How do you grip a surface where exposed backbone, which needs hydrogen-bond partners, lies among aromatic rings and charged side chains? That is the problem at this site on a Rhodospirillales (S)-ureidoglycine aminohydrolase cupin domain-containing protein. Our binder is a nanobody. Every structure here is modelled, and every verdict on binding is a prediction rather than a measurement.

Target sequence: MIKRLVNAGGLPSADLEDWGKVAVPIGEPVAQLRGTSPTEKGKEPDFGIWECSPGKWQRQIKNAEFAHFVAGRCTFHAENGQVIDISAGDALYFPANSMGVWEIHETVRKTYILLP

Starting nanobody: EVQLVESGGRLVRTGGSLRLSCAASGFTFDDVSFGWFRQAPGKEREVVAAILWGGSITWHADSVKGRFTISRDNAKNTVYLQMNSLKPEDTAVYYCAAADTNLESVDGFEYWGQGTQVTVSS

A model of the two together, with the target as the first chain:
Amino acid sequence: MIKRLVNAGGLPSADLEDWGKVAVPIGEPVAQLRGTSPTEKGKEPDFGIWECSPGKWQRQIKNAEFAHFVAGRCTFHAENGQVIDISAGDALYFPANSMGVWEIHETVRKTYILLP
Amino acid sequence: EVQLVESGGRLVRTGGSLRLSCAASGFTFDDVSFGWFRQAPGKEREVVAAILWGGSITWHADSVKGRFTISRDNAKNTVYLQMNSLKPEDTAVYYCAAADTNLESVDGFEYWGQGTQVTVSS
């Protein structure tokens, strides 16, 4: 079945689900996650809308990920030394087993899919 | 069947030490992140520590930082919580939890043990 992420850039934050605080924060503020995923777990790749408030936190990405940022501003500090400044309009491909630090400057929102 | 079984909870005196163990089965241990949570009577369950897959990235709540250490032994499929300098405020049921390898938030833990009671006397 074809699934839609309706109005991803325009959907109010209040309409996204509370996904809680990040698991491995670095200092304050502690970033908070919101999002929605129409994914049927176990039947298809995880995809959805993801939103993250300001904060710095450690992230490991086991599955490769394609993401298109639609709002905000952040920097990803990859473990291999790459530093990537991200603004609304950018799309990124994260190889499987990407590791690094998110630094969220202004609340960011992305649409994403985790690749098998 | 995925199972997490905590052990090692007991009564200890203030200032004492205790190590909790969480035996994990039913999934590929190396691909999973783990957390320890605790719940005191009448309180909300709270995250105490987390360890991401790969084992090198850990986090500890400010209330236990410097006193508690999460670790994992992938060869034994076991997660540990070393608890030092225990205080009466640490009295709680402690739960082991496991998450998808893409753990981003503390709300992402899917699998839970039944808990082990830790009681710290004055």

Numbering is sequential along each chain, with no antibody scheme. Each step alters the template, meaning the best nanobody so far.

Step 1 is N102L, in the binder's CDR3 loop. Asn102 rests against target Lys62 and hydrogen-bonds to its backbone. Would this variant be predicted to bind less well than the template?

Result: Yes, less well. No reliable bound arrangement emerges, but leucine's side chain cannot form that hydrogen bond, a plausible cause.

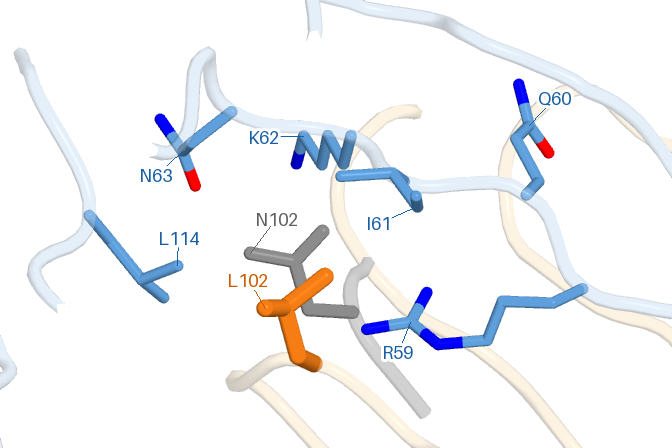
N102L near target Ile61, Lys62 and Asn63, with the old side chain gray, the new one orange and target residues blue. Dashes in these pictures mark polar contacts in a single prediction; the text goes by what most predictions agree on, which may be fewer bonds.

Step 2, I57L+N102S, replaces the same asparagine along with CDR2's Ile57, which touches target Val24, Gln58 and Gln60. Does the pair make the modelled association less stable?

Result: No, stability is about the same, and the template stays. Leu57 touches only target Gln58, while Ser102 keeps the bond to target Lys62, suggesting that another small polar residue can serve.

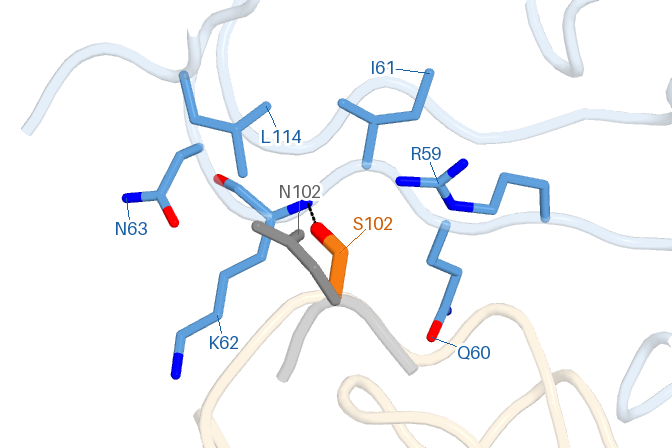
N102S beside target Ile61, Lys62 and Asn63.

Step 3 is S105Y+E110Q, in CDR3. Ser105 hydrogen-bonds to the backbone of target Trp19 and touches Gly20; binder Glu110 forms a salt bridge with target Lys41. Do these changes undermine what the template does well?

Result: Yes, predicted binding suffers, and the binder cannot be placed with confidence. Crowding by tyrosine or loss of the charge pair could be responsible.

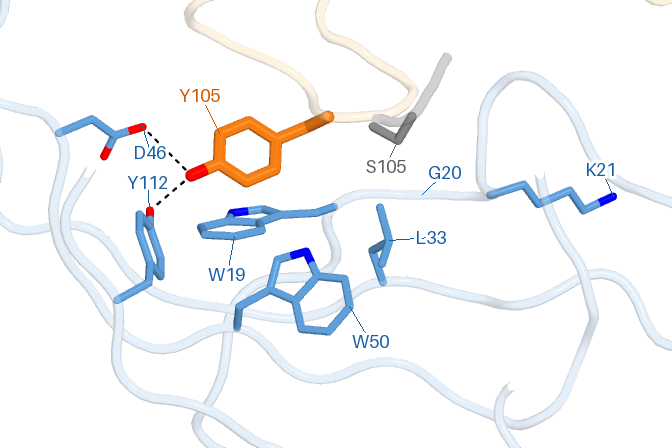
S105Y near target Trp19, Gly20 and Lys21.

Step 4 is D107N. CDR3's Asp107 sits close to target Asp18, which is also negative. Could the change cost the binder some grip?

Result: No, the predicted grip tightens, and this becomes the template. Asn107 hydrogen-bonds to the backbone of target Trp19, though binder Glu104 loses contact with target Leu33. Trading repulsion for a hydrogen bond probably explains the gain.

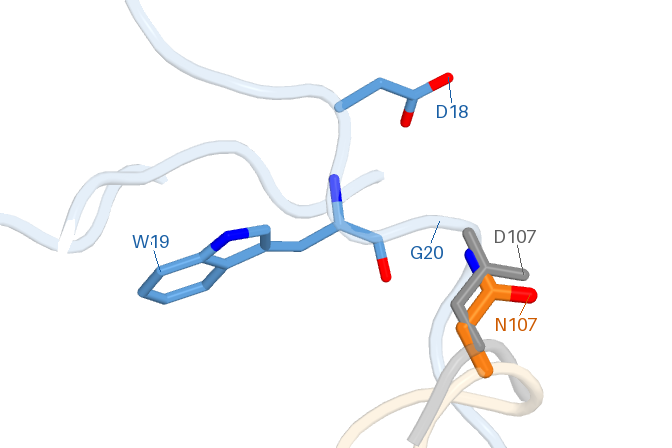
D107N beside target Asp18, Trp19 and Gly20.

Step 5 is W53H+N102F. CDR2's Trp53 makes a backbone hydrogen bond to target Gln60 and covers Gln60, Lys62, Asn97 and Met99. Binder Asn102 touches target Ile61 besides bonding to Lys62. Would we expect weaker binding?

Result: Yes, it is predicted to be weaker. His53 still bonds to target Gln60 but covers less, Phe102 makes no hydrogen bond, and binder Glu110 loses its salt bridge. Either change could be at fault.

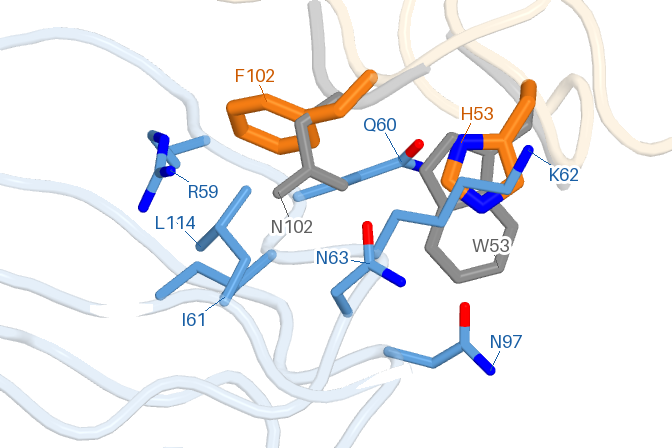
W53H+N102F around target Gln60, Lys62 and Asn97.

Step 6 is V32A, at a CDR1 position with no lasting target contact. Does it destabilize the association?

Result: No, the computed association becomes more stable, so V32A is carried forward. Ala32 makes no lasting contact either; contacts do not explain the gain.

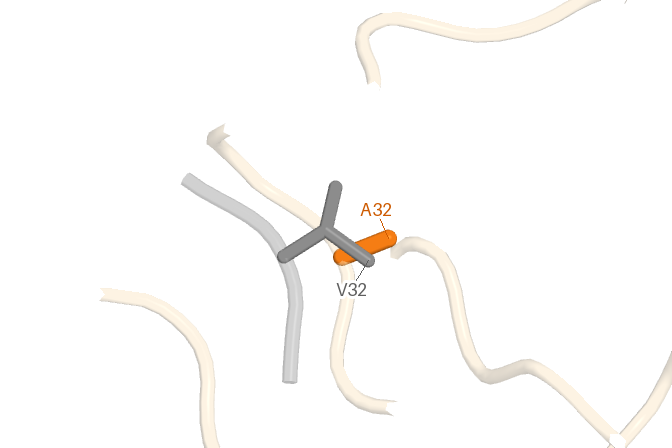
V32A, with no target residue near enough to draw.

Step 7 is E104F. CDR3's Glu104 pairs backbone to backbone with target Ala23, hydrogen-bonds to target Trp50, and lies against target Trp57 and Ile61. Does phenylalanine undermine the template's strengths?

Result: Yes, predicted binding is far worse. Phe104 keeps the backbone pairing and meets target Arg59, but loses the other partners. The pocket seems to want a flexible chain with a polar tip.

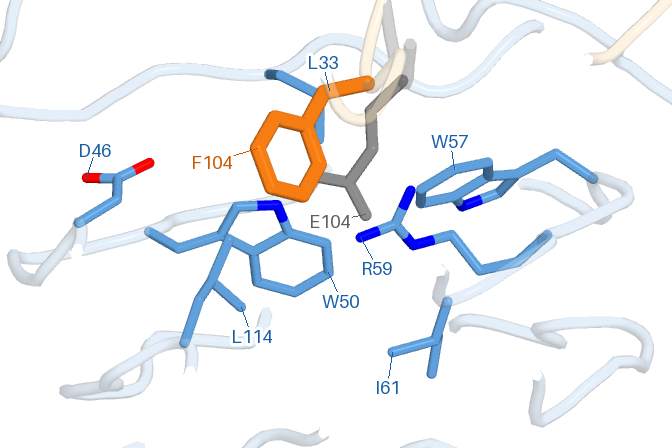
E104F among target Trp50, Trp57, Arg59 and Ile61.

Step 8, E104Y, offers those same partners of Glu104 a ring bearing a hydroxyl. Could this loosen the binder's hold?

Result: Yes, the modelled hold loosens greatly. Tyr104 keeps the backbone pairing and touches target Leu33, Trp50 and Arg59, without hydrogen-bonding to Trp50. Ring contact apparently cannot replace glutamate's fit.

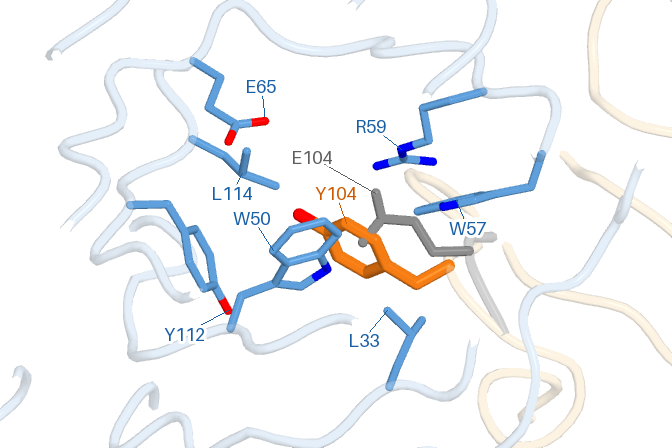
E104Y among target Leu33, Trp50 and Arg59.

Step 9 is Y111W. Tyr111, at the end of CDR3, has no consistent target partner. Would the variant bind less well in the model?

Result: Yes, less well. Trp111 finds no partner either. Binder Asn102 and Glu104 lose touch with target Ile61 while other contacts form, so the effect may be indirect, through loop shape.

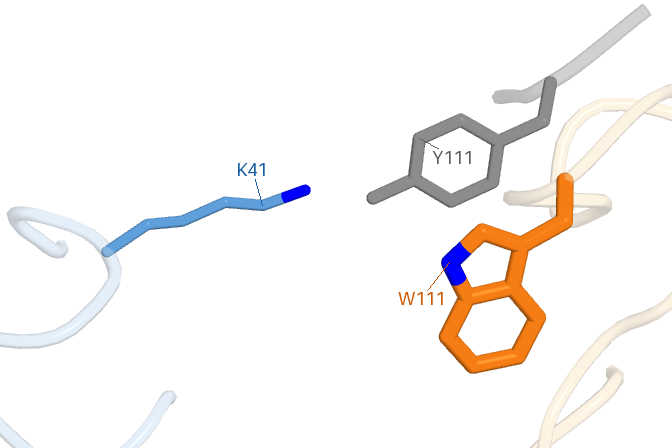
Y111W near target Lys41.

Step 10 is D31N+L52I. CDR1's Asp31 makes a backbone hydrogen bond to target Lys62, and CDR2's Leu52 lies against target Val24 and Gln60. Does the complex become less stable?

Result: Yes, it is predicted to be far less stable. Both new residues keep those contacts, which leaves the drop poorly explained. Among shifts elsewhere, binder Asn102 loses target Ile61 and Asn63, but neither change can be singled out.

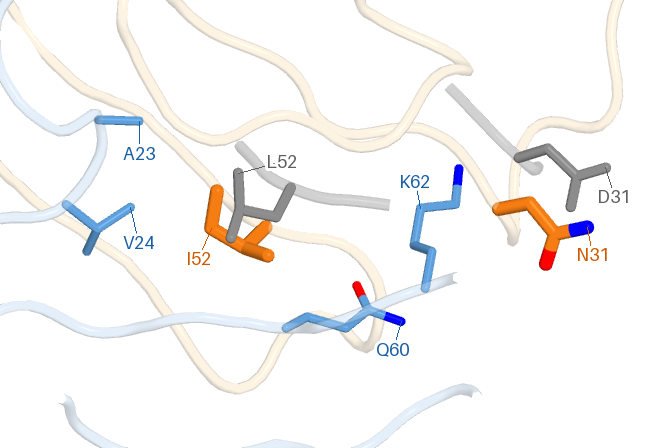
D31N+L52I with target Val24, Gln60 and Lys62.

Step 11 is W53T. Binder Trp53 now spans target Gln60, Lys62 and Asn97, with its backbone bond to Gln60. Does threonine undercut the template?

Result: Yes, computed binding weakens. Thr53 hydrogen-bonds to target Gln60 but gives up the packing. As with histidine, a smaller side chain probably covers this patch too poorly.

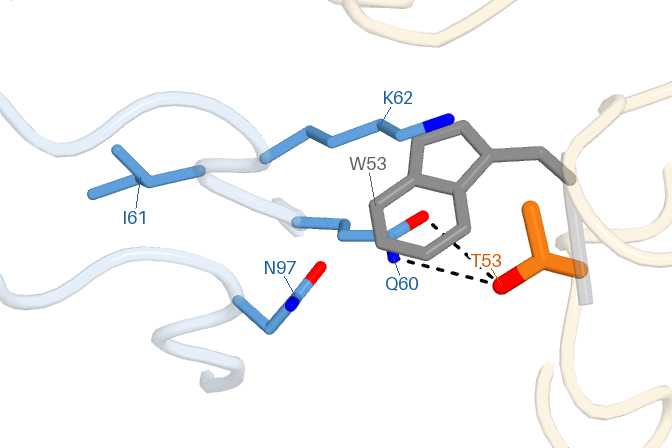
W53T beside target Gln60, Lys62 and Asn97.

Step 12 is G108D. CDR3's Gly108 makes no sustained contact with the target. Could an acidic side chain here cost some grip?

Result: No, the predicted grip tightens, giving a new template. Asp108 has no regular target partner, but binder Ser105 gains a hydrogen bond to the backbone of target Lys21. Replacing flexible glycine may steady the loop.

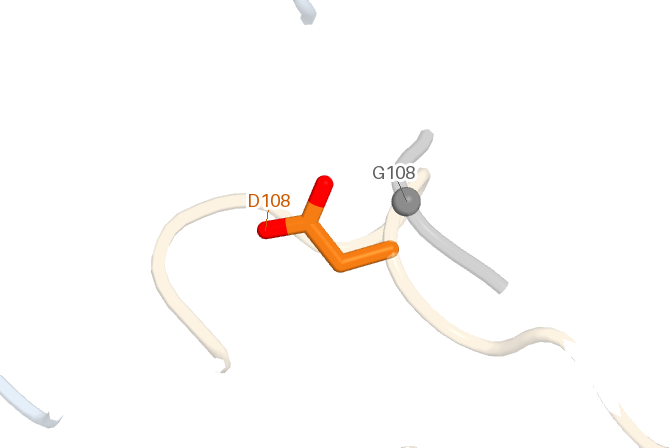
G108D, with no target residue within drawing range.

Step 13 is A99V+F109Y, at two CDR3 positions that do not consistently touch the target. Would this variant bind less well than the template?

Result: No, it is predicted to bind better, and both changes are kept. Neither new residue engages the target steadily, but binder Asp100 gains a backbone hydrogen bond to target Lys62, while binder Val106 loses contact with target Ala23. One or both changes may support the loop from within.

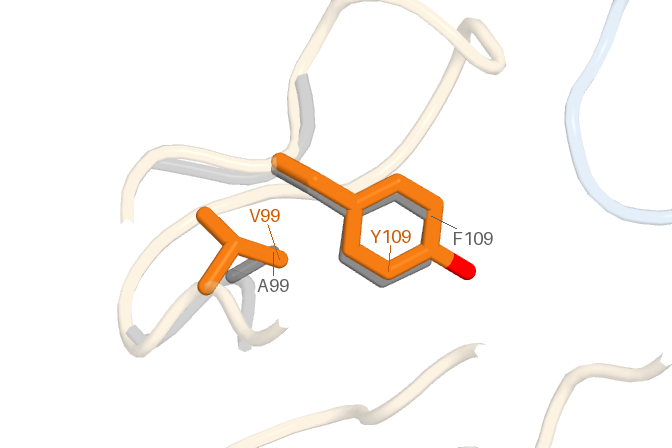
A99V+F109Y, with no target residue close enough to show.

Step 14 is E104L. Binder Glu104 still bonds to target Ala23 and Trp50 and rests on target Trp57 and Ile61. Does leucine make the association less stable?

Result: Yes, modelled stability falls. Leu104 preserves all of these contacts except the hydrogen bond to target Trp50, which points to that bond's importance.

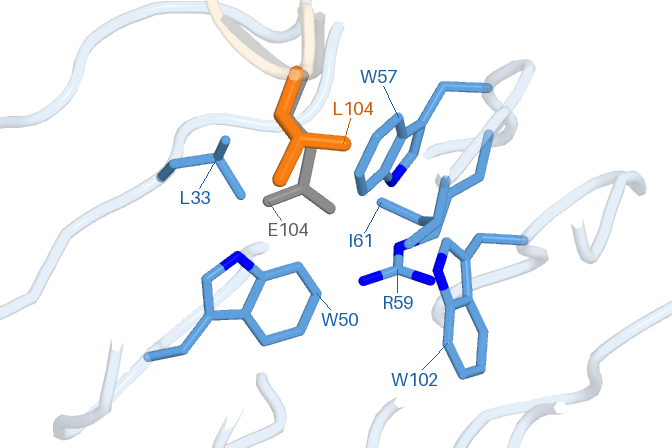
E104L among target Trp50, Trp57 and Ile61.

Step 15 is V106Y. CDR3's Val106 leans on target Lys21, and their backbones hydrogen-bond. Does tyrosine undermine what the template achieves?

Result: Yes, predicted binding declines. Tyr106 keeps both interactions, so the contacts offer no explanation.

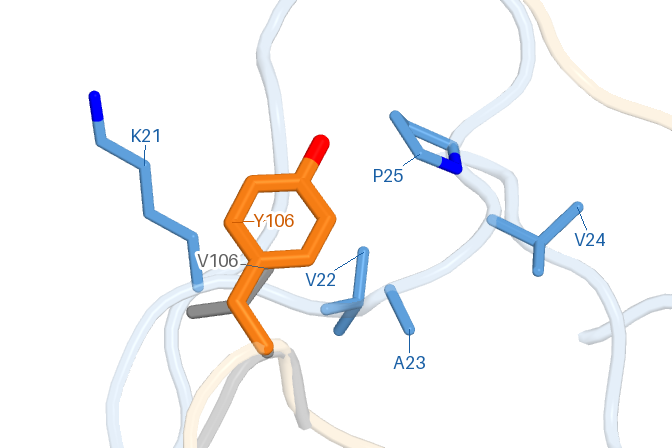
V106Y alongside target Lys21, Val22 and Ala23.

Step 16, N102Y+V106Y, repeats that change beside target Lys21 and also replaces binder Asn102, which touches target Ile61 and hydrogen-bonds to target Asn63 and the Lys62 backbone. Could the pair weaken the grip?

Result: Yes, the computed grip loosens. Tyr102 trades those bonds for one to target Asp46 and touches Ile61 and Leu114; binder Tyr106 keeps the Lys21 contacts. Since V106Y is unfavorable alone, the role of N102Y is uncertain.

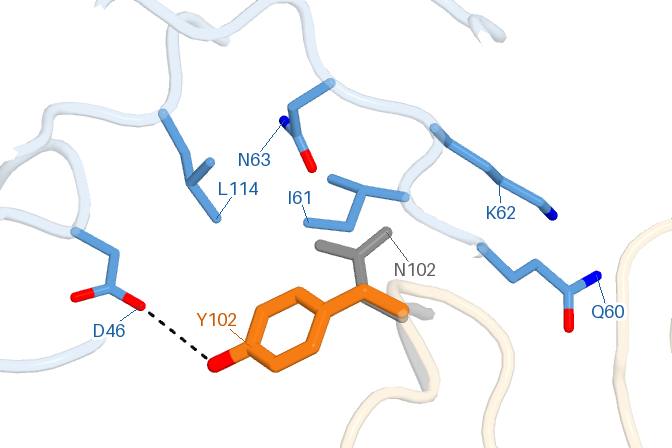
N102Y near target Asp46, Ile61 and Leu114.

Step 17, E104D, shortens the binder side chain that reaches target Trp50, Trp57 and Ile61. Would the variant be expected to bind less well?

Result: Yes, less well. Asp104 keeps target Ala23 and Trp57 and forms a salt bridge with target Arg59, but loses Trp50 and Ile61. Charge alone seems insufficient without glutamate's reach.

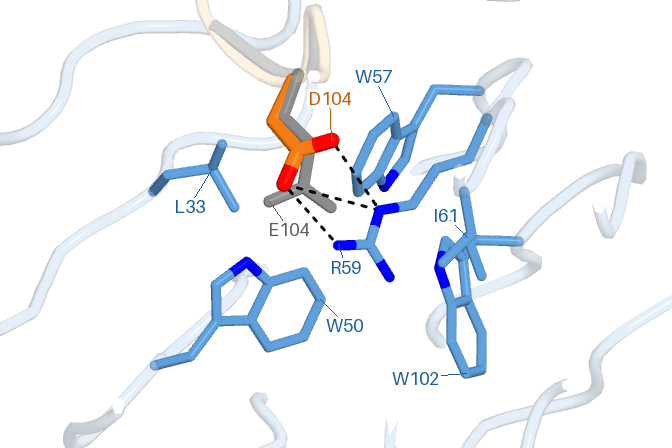
E104D among target Trp50, Trp57 and Arg59.

Step 18 is W59K. CDR2's Trp59 lies against target Val24 and Pro25. Does lysine make the association less stable?

Result: Yes, far less stable by prediction. Binder Lys59 touches both and even hydrogen-bonds to the backbone of target Pro25. A flexible, charged chain is probably a poor substitute for a broad ring on this nonpolar patch.

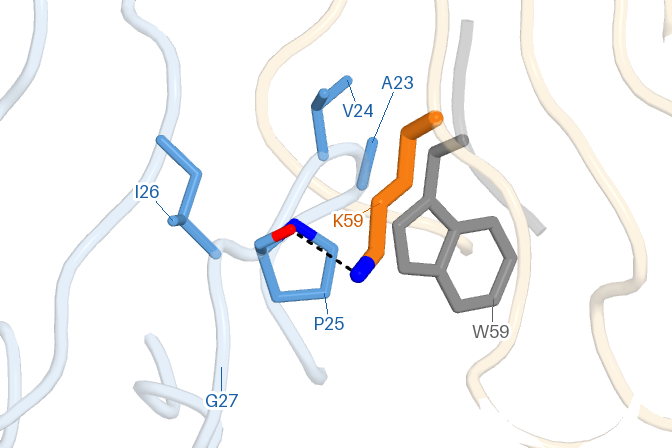
W59K beside target Val24 and Pro25.

The best design is the template from step 13, carrying V32A+A99V+D107N+G108D+F109Y. It is predicted to bind far better than the start, with a confidently modelled interface.

Final sequence: EVQLVESGGRLVRTGGSLRLSCAASGFTFDDASFGWFRQAPGKEREVVAAILWGGSITWHADSVKGRFTISRDNAKNTVYLQMNSLKPEDTAVYYCAAVDTNLESVNDYEYWGQGTQVTVSS

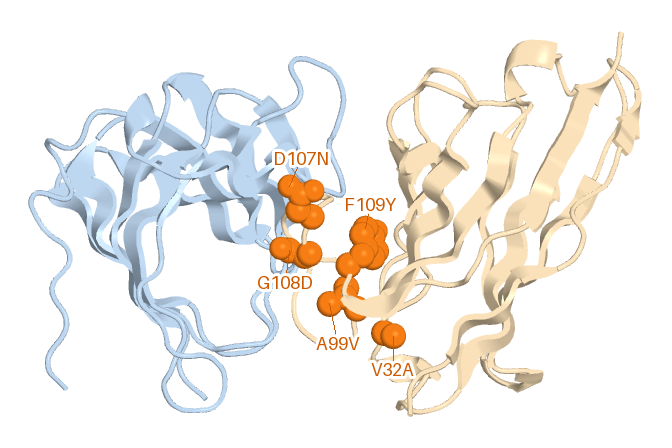
The final complex, with the target pale blue, the binder pale orange and side chains that differ from the start as orange spheres.

What does this target want? The predictions favor a CDR3 that satisfies its exposed backbone: a small polar side chain at binder position 102 for target Lys62, Ser105 and a neutral Asn107 for target Trp19, and valine rather than tyrosine at 106 along target Lys21. At binder position 104 they favor glutamate, the only residue tried that hydrogen-bonds to target Trp50. In CDR2 they favor broad tryptophan rings at 53 and 59, with Leu52 best left in place.

Away from direct contact, the predictions prefer binder Ala32, Asp108 and Tyr111, and Val99 together with Tyr109. They argue against an acid facing target Asp18, against a nonpolar residue at binder position 102, and especially against aromatic rings at 104 or lysine at 59.